Refining an antibody against KhpA

The target is the RNA-binding protein KhpA from Clostridia: MEQLLLDIAKALVDYPDQVSVSSRMSEDGGMMVLELSVAPEDMGKVIGRNGKIARALRSVIKAASIHNSLRCTLEII

The starting antibody Fv, with its heavy chain (HC) and light chain (LC) each numbered sequentially: VH: EVQLVESGGGLVQPGGSLRLSCAASGFTDDFDNAHWVRQAPGKGLEWVAGIDIDVDETYYADSVKGRFTISADTSKNTAYLQMNSLRAEDTAVYYCARVGDYSYGQFAYWGQGTLVTVSS VL: DIQMTQSPSSLSASVGDRVTITCRASQDIRHWFAWYQQKPGKAPKLLISWAVVLQSGVPSRFSGSGSGTDFTLTISSLQPEDFATYYCQQVRELPTTFGQGTKVEIK

The two are predicted to dock like this:
């Protein structure tokens, strides 16, 4: 999950060395939160115009987590 | 070369209605969003409404919910703001705005504004 | 809603001065933040996106810094054309909200 998101994000940005992905559980324990950090200059590239790229990333994460009993979500910091 | 042009402003009595238009031209991108931001005389900026055409969703500030309706006609690259039950506090210059490339909610494109005056 | 509070409300400065305007968010908005310039009788102009990214065509004397709750716009050497009101904006959540503005007057 983390490695997949990391690989995709690095391909989208100008500063791939500043891309990091971490995970945490939501406070209620029912959701894994993947946290994507990029250089500020690259925020637009992972969010996309009108949020298009961020929505696509969330769809990929949802599809990849289908085998887990926990739901996953994406947060771009 | 890109342009947003508002129209439809004017003087109206309290309780009246107006329809604002925002025509977009010169953009190479799809017409996928539009926003209305207003500025009362001598005051700051207040976001009023937005439409996300990609997901067919509309959003409103609490101050206008139930009274204002944002819509779009993509074949004309035009957004509209239907304003009903107008009040004196709705008096403002109304700007049409659009997000820029690689942005969300940050308005790179603005029209010239159209004045709406609500007065007896 | 997230409140944005600008400081100062107004200032006067001379051509060539370094000018600093601050904006505080009522909660953490990370880098989901923008600066605008508005001259009298004109629409706002986007200066800085994502707190720090200078927009195309904006002079390099403008810069932004900060993240989280505290943000700063700096004009390194004030020019006569920088007479304007400056607004900050959060875009972390709807409704997107603006600060009350900072009027910069040239002496």

Every structure and binding outcome here is a computed prediction, and none has been measured.

1. Problem: Is HC G100P predicted to make this binder stickier to the target? Solution: No, less sticky. Glycine and proline both just graze target R49 from CDR-H3, but other contacts shift. HC D101 gains a salt bridge to R49, while HC D52 loses its hydrogen bond to target N50, and HC D54 and V55 let go of target R55. Proline restricts the backbone, so it may reshape the loop at the expense of neighboring CDR-H2. The starting design remains the parent.

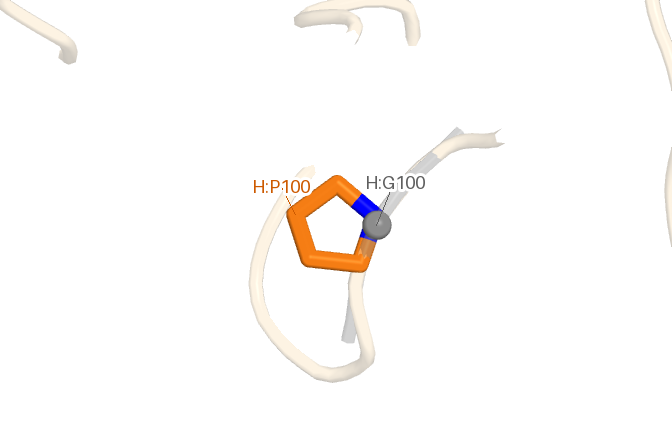
HC G100P, with the old residue in gray and the new in orange; target residues, blue in these close-ups, are too distant to appear here. Only one of the repeated predictions is pictured each time, with dashes for its possible hydrogen bonds; some don't hold up in repeat predictions, and the text doesn't count them.

2. Problem: What's HC S103K likely to do to binding? Solution: Likely nothing. This CDR-H3 serine makes a backbone-to-backbone hydrogen bond with target N50. The lysine variant loses that bond and rests against N50 instead, bringing a positive charge close to target R55. Added packing, including HC Y102 moving from target G44 to I47, may offset those costs. The swap is not kept.

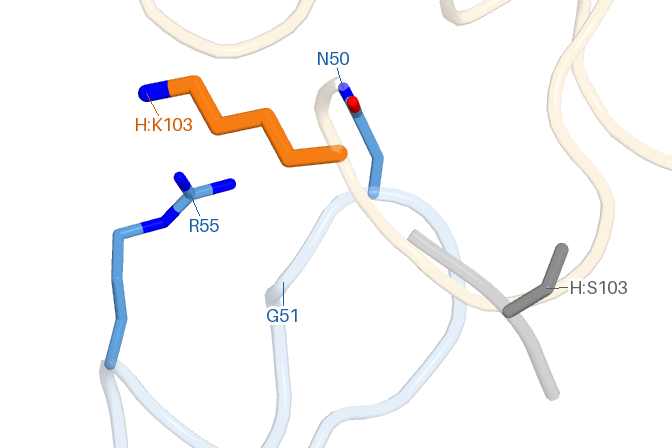
HC S103K with target N50, G51 and R55, the old binder overlaid on the new pose.

3. Problem: Evaluate HC N33S in the model: better binder, worse binder, or equivalent? Solution: Equivalent. The CDR-H1 asparagine lies against target N50, which the shorter serine hardly reaches. HC D32 also loses a backbone hydrogen bond to N50, while HC Y104 picks up contact with target G51. The asparagine's packing seems dispensable, but there is no gain, so the parent stands.

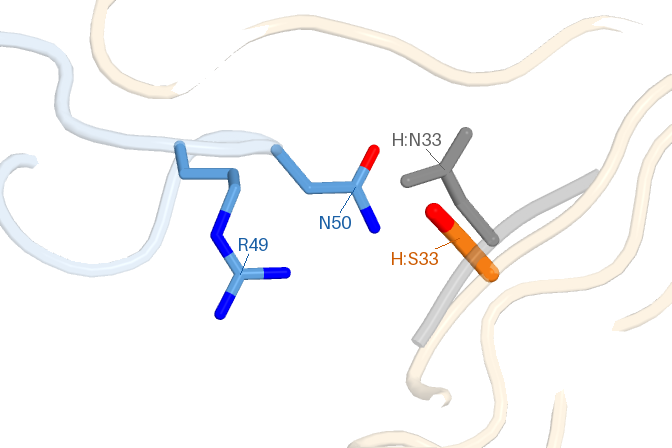
HC N33S beside target R49 and N50.

4. Problem: Does LC R30Y make the modelled binder stickier? Solution: Yes, stickier. Both side chains reach from CDR-L1 to I77, the target's last residue in this sequence. An aromatic ring is plausibly a better partner for that greasy isoleucine than a charged arginine is. LC R92 also gains a hydrogen bond to the backbone of target I76, which may contribute. This variant becomes the parent.

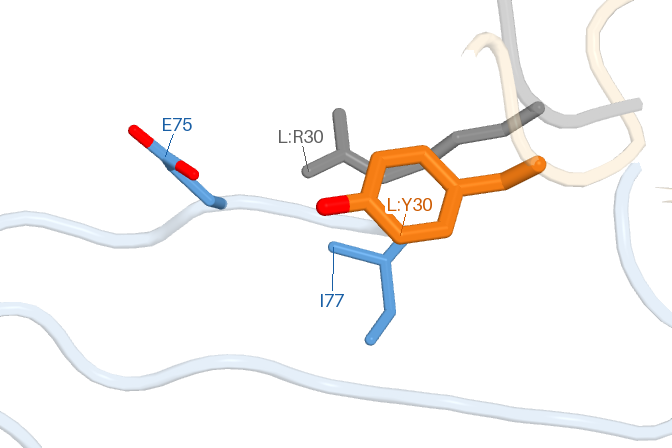
LC R30Y beside target E75 and I77.

5. Problem: What's HC D30L likely to do to binding? Solution: Likely very little. Aspartate and leucine each only brush target R49 from CDR-H1. Removing a negative charge near an arginine might look costly, but this aspartate forms no salt bridge in the parent, so there is probably little to lose. The parent keeps it.

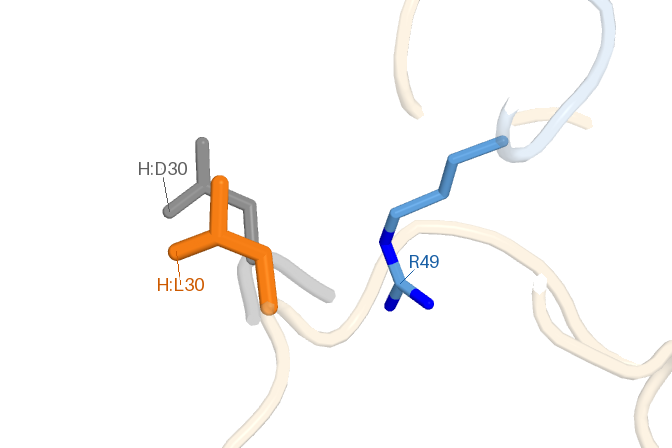
HC D30L near target R49.

6. Problem: Evaluate LC R92T: is the predicted binder better, worse, or equivalent? Solution: Worse. The CDR-L3 arginine forms a salt bridge with target E75 and a hydrogen bond to the backbone of target I76, both in a strand. Threonine is short and neutral and makes no lasting contact with the target. Losing that anchor probably explains the drop, and the arginine stays.

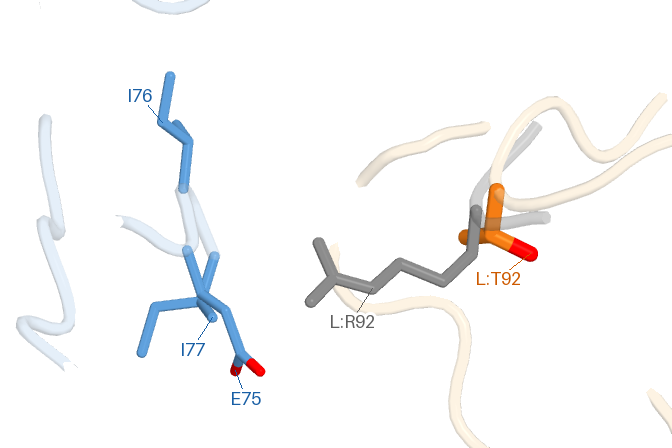
LC R92T with target E75, I76 and I77.

7. Problem: Is HC Y102G expected to make the binder stickier? Solution: Yes, stickier. The CDR-H3 tyrosine lies against G44 in a target helix, whereas glycine only skims target I47 and G48. The contacts don't explain the gain. Perhaps the ring crowds this surface, or glycine lets the loop settle more comfortably. The swap is carried forward alongside LC R30Y.

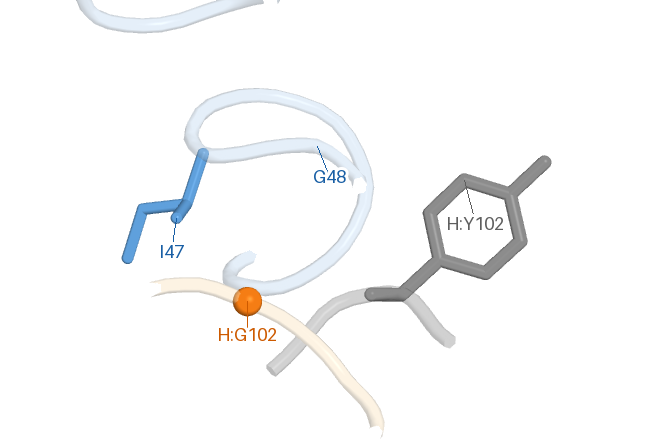
HC Y102G with target I47 and G48, the old binder overlaid on the new pose.

8. Problem: What's LC H31Y likely to do to binding? Solution: Likely nothing. The CDR-L1 histidine sits against target P40, and tyrosine does the same. Flat rings often pack well on proline, and the larger one finds no further partner, so either seems adequate. The parent is unchanged.

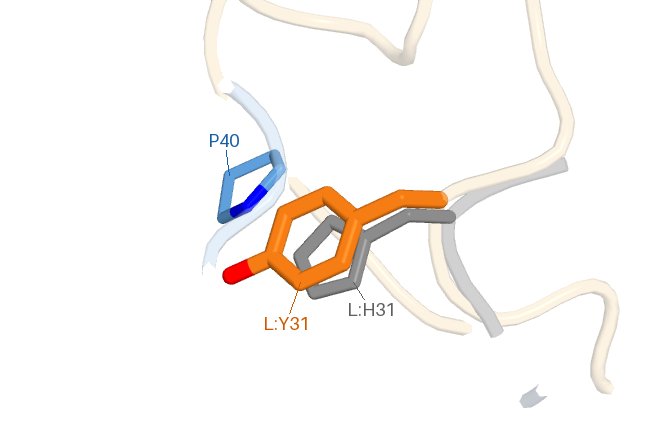
LC H31Y beside target P40.

9. Problem: Evaluate LC Y30F by prediction: better binder, worse binder, or equivalent? Solution: Equivalent. Phenylalanine is tyrosine without the hydroxyl, and it keeps the contact with target I77. This suggests that the earlier gain over arginine comes from the ring, with no need for a polar tip. Tyrosine stays in the parent.

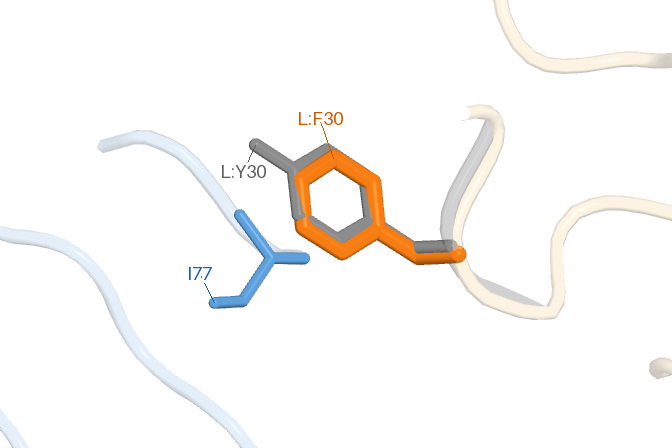
LC Y30F beside target I77.

10. Problem: Does HC D29E make the binder stickier in the model? Solution: No, about equally sticky. The CDR-H1 aspartate both touches target R49 and forms a salt bridge with it. Glutamate, one carbon longer, still touches the arginine but loses the bridge. That ion pair apparently contributes little, and the swap is set aside.

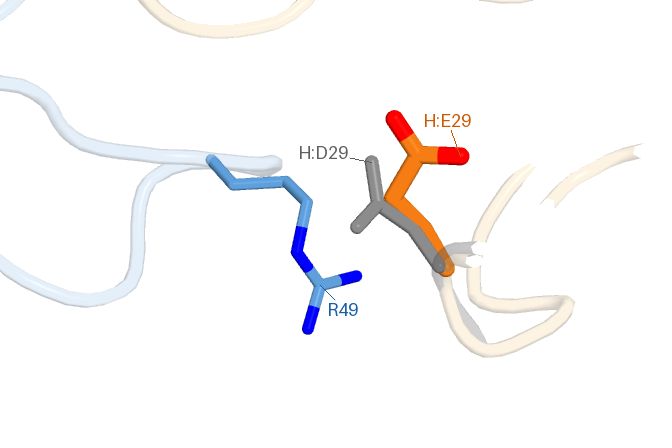
HC D29E beside target R49.

11. Problem: What's LC R92G likely to do to binding? Solution: Likely diminish it. With no side chain, glycine gives up the salt bridge to target E75 and the hydrogen bond to target I76. A backbone hydrogen bond between HC S103 and target N50 appears but does not compensate. As with threonine, the missing arginine contacts are the probable cause, and the parent stands.

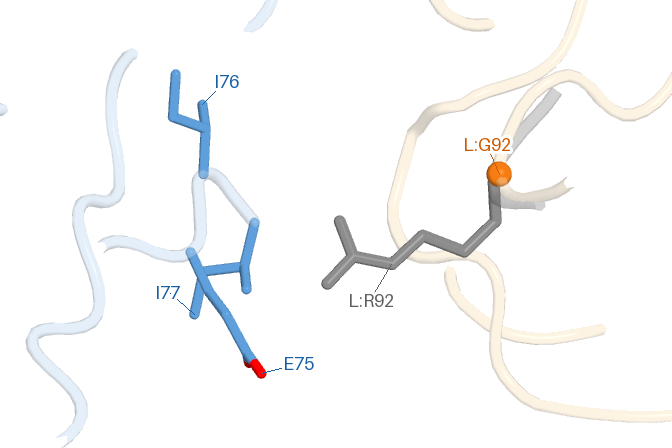
LC R92G with target E75, I76 and I77.

12. Problem: Evaluate LC V53W: is the modelled binder better, worse, or equivalent? Solution: A far worse binder. The CDR-L2 valine fits against P40 and E41 in a target helix, while tryptophan keeps only E41. Across the interface, HC V99 settles against target N50, but HC D54 loses its hydrogen bond to that residue. The bulky ring may not fit where valine does, nudging the whole pose. Valine stays.

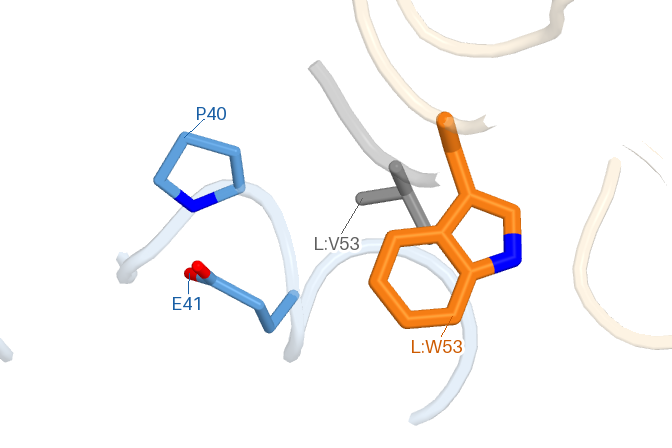
LC V53W beside target P40 and E41.

13. Problem: Is HC D29G predicted to make the binder stickier? Solution: No, about equally sticky. Glycine gives up both the packing and the salt bridge with target R49, while neighboring HC D30 gains a backbone hydrogen bond to it. Together with the glutamate variant, this suggests that the bridge from HC D29 is optional. The parent is unchanged.

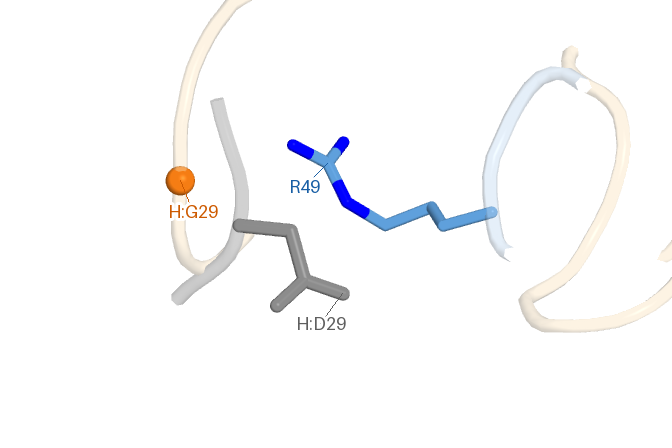
HC D29G near target R49.

14. Problem: What's HC D52E likely to do to binding? Solution: Likely diminish it. The CDR-H2 aspartate hydrogen-bonds to target N50 and forms a salt bridge with target R55. Glutamate keeps the bridge but merely leans on N50. The charge is the same, so the extra length probably spoils the geometry needed to engage both partners. The swap is dropped.

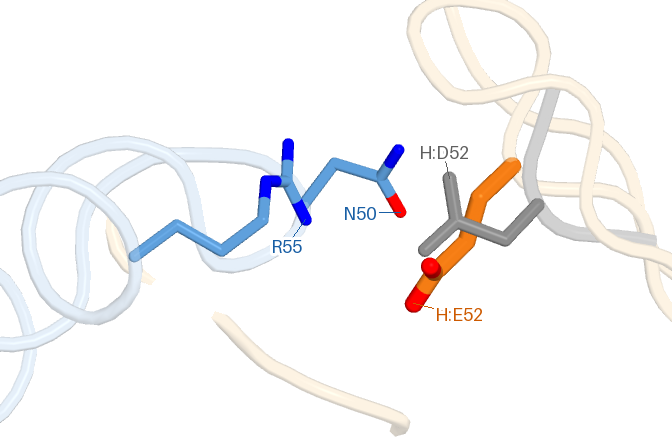
HC D52E with target N50 and R55.

15. Problem: Evaluate LC R92K in the model: better binder, worse binder, or equivalent? Solution: Worse binder. Lysine preserves the positive charge yet holds on to neither target E75 nor I76, and new contact between HC Y104 and target N50 does not make up for it. Taken with threonine and glycine, this points to a need for arginine's reach and its broad guanidinium group, which can donate hydrogen bonds in several directions. Arginine stays.

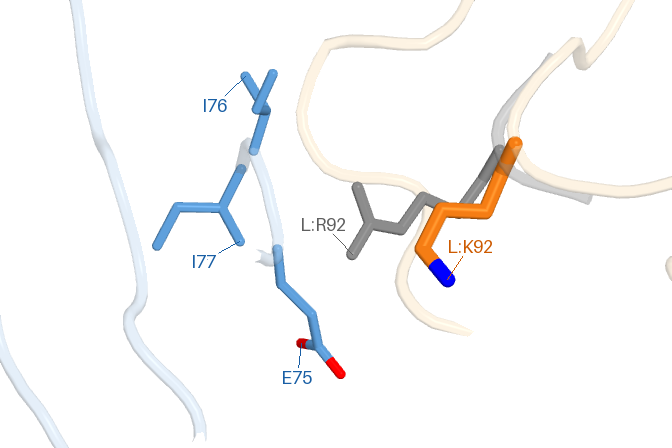
LC R92K with target E75, I76 and I77.

16. Problem: Does HC V99H make the predicted binder stickier? Solution: Yes, stickier. In the parent, this CDR-H3 valine scarcely reaches target N50. Histidine lies against the asparagine and hydrogen-bonds to it, which valine's hydrocarbon side chain cannot do. HC Y104 also gains packing against target I47, N50 and G51. A polar partner for N50 and a snugger loop probably both help. This variant becomes the parent.

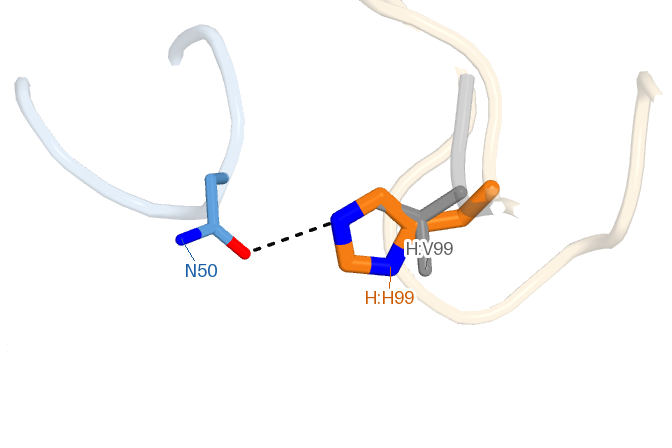
HC V99H beside target N50.

17. Problem: What's HC D52A likely to do to binding? Solution: Likely diminish it. Alanine still touches target N50 but loses the hydrogen bond to it and the salt bridge to target R55. HC E57 picks up a bridge to R55, while HC D32 loses its own to target K52. Both the alanine and glutamate variants leave R55 paired and lose this position's bond to N50, which suggests that the bond matters. The swap is not kept.

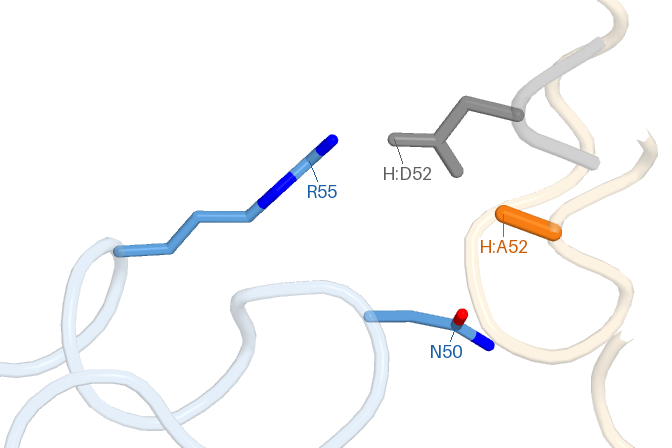
HC D52A with target N50 and R55.

The best design carries LC R30Y, HC Y102G and HC V99H. It is predicted to bind far better than the starting antibody, with a confidently modelled interface.

Its sequence is: VH: EVQLVESGGGLVQPGGSLRLSCAASGFTDDFDNAHWVRQAPGKGLEWVAGIDIDVDETYYADSVKGRFTISADTSKNTAYLQMNSLRAEDTAVYYCARHGDGSYGQFAYWGQGTLVTVSS VL: DIQMTQSPSSLSASVGDRVTITCRASQDIYHWFAWYQQKPGKAPKLLISWAVVLQSGVPSRFSGSGSGTDFTLTISSLQPEDFATYYCQQVRELPTTFGQGTKVEIK

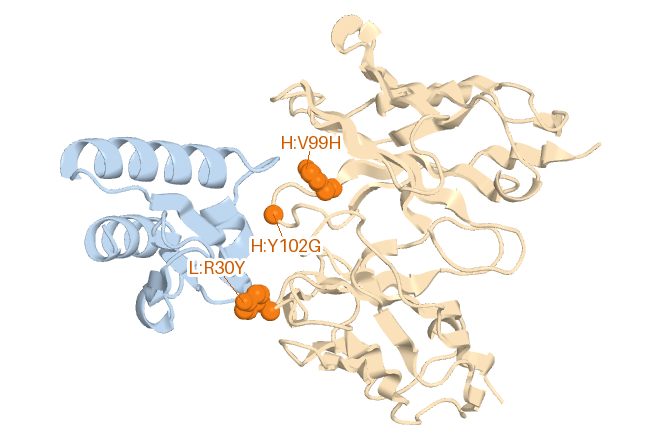
The final complex, with the target in pale blue, the binder in pale orange and the side chains that differ from the start as orange spheres.

So what does KhpA want from a binder? Around target R49, N50, K52 and R55, the predictions favor an acidic heavy chain with well-placed hydrogen bonds to N50. HC D52 should stay an aspartate, engaging N50 and R55, and histidine is preferred to valine at HC 99. HC D32 and D54 add salt bridges in the final model, though neither was swapped. HC 29 and 30, near R49, appear tolerant.

At the target's C-terminal end, the predictions favor arginine at LC 92 for E75 and the I76 backbone, and an aromatic ring at LC 30 for I77. Along target P40 to I47, they favor the compact valine at LC 53 and accept histidine or tyrosine at LC 31. LC W32 and W50, also never swapped, cover target M43 and I47.

In CDR-H3, the predictions favor glycine over proline at HC 100 and over tyrosine at HC 102. Above all they argue against tryptophan at LC 53. They also warn against treating equal charges as interchangeable: lysine at LC 92 and glutamate at HC 52 both weaken predicted binding.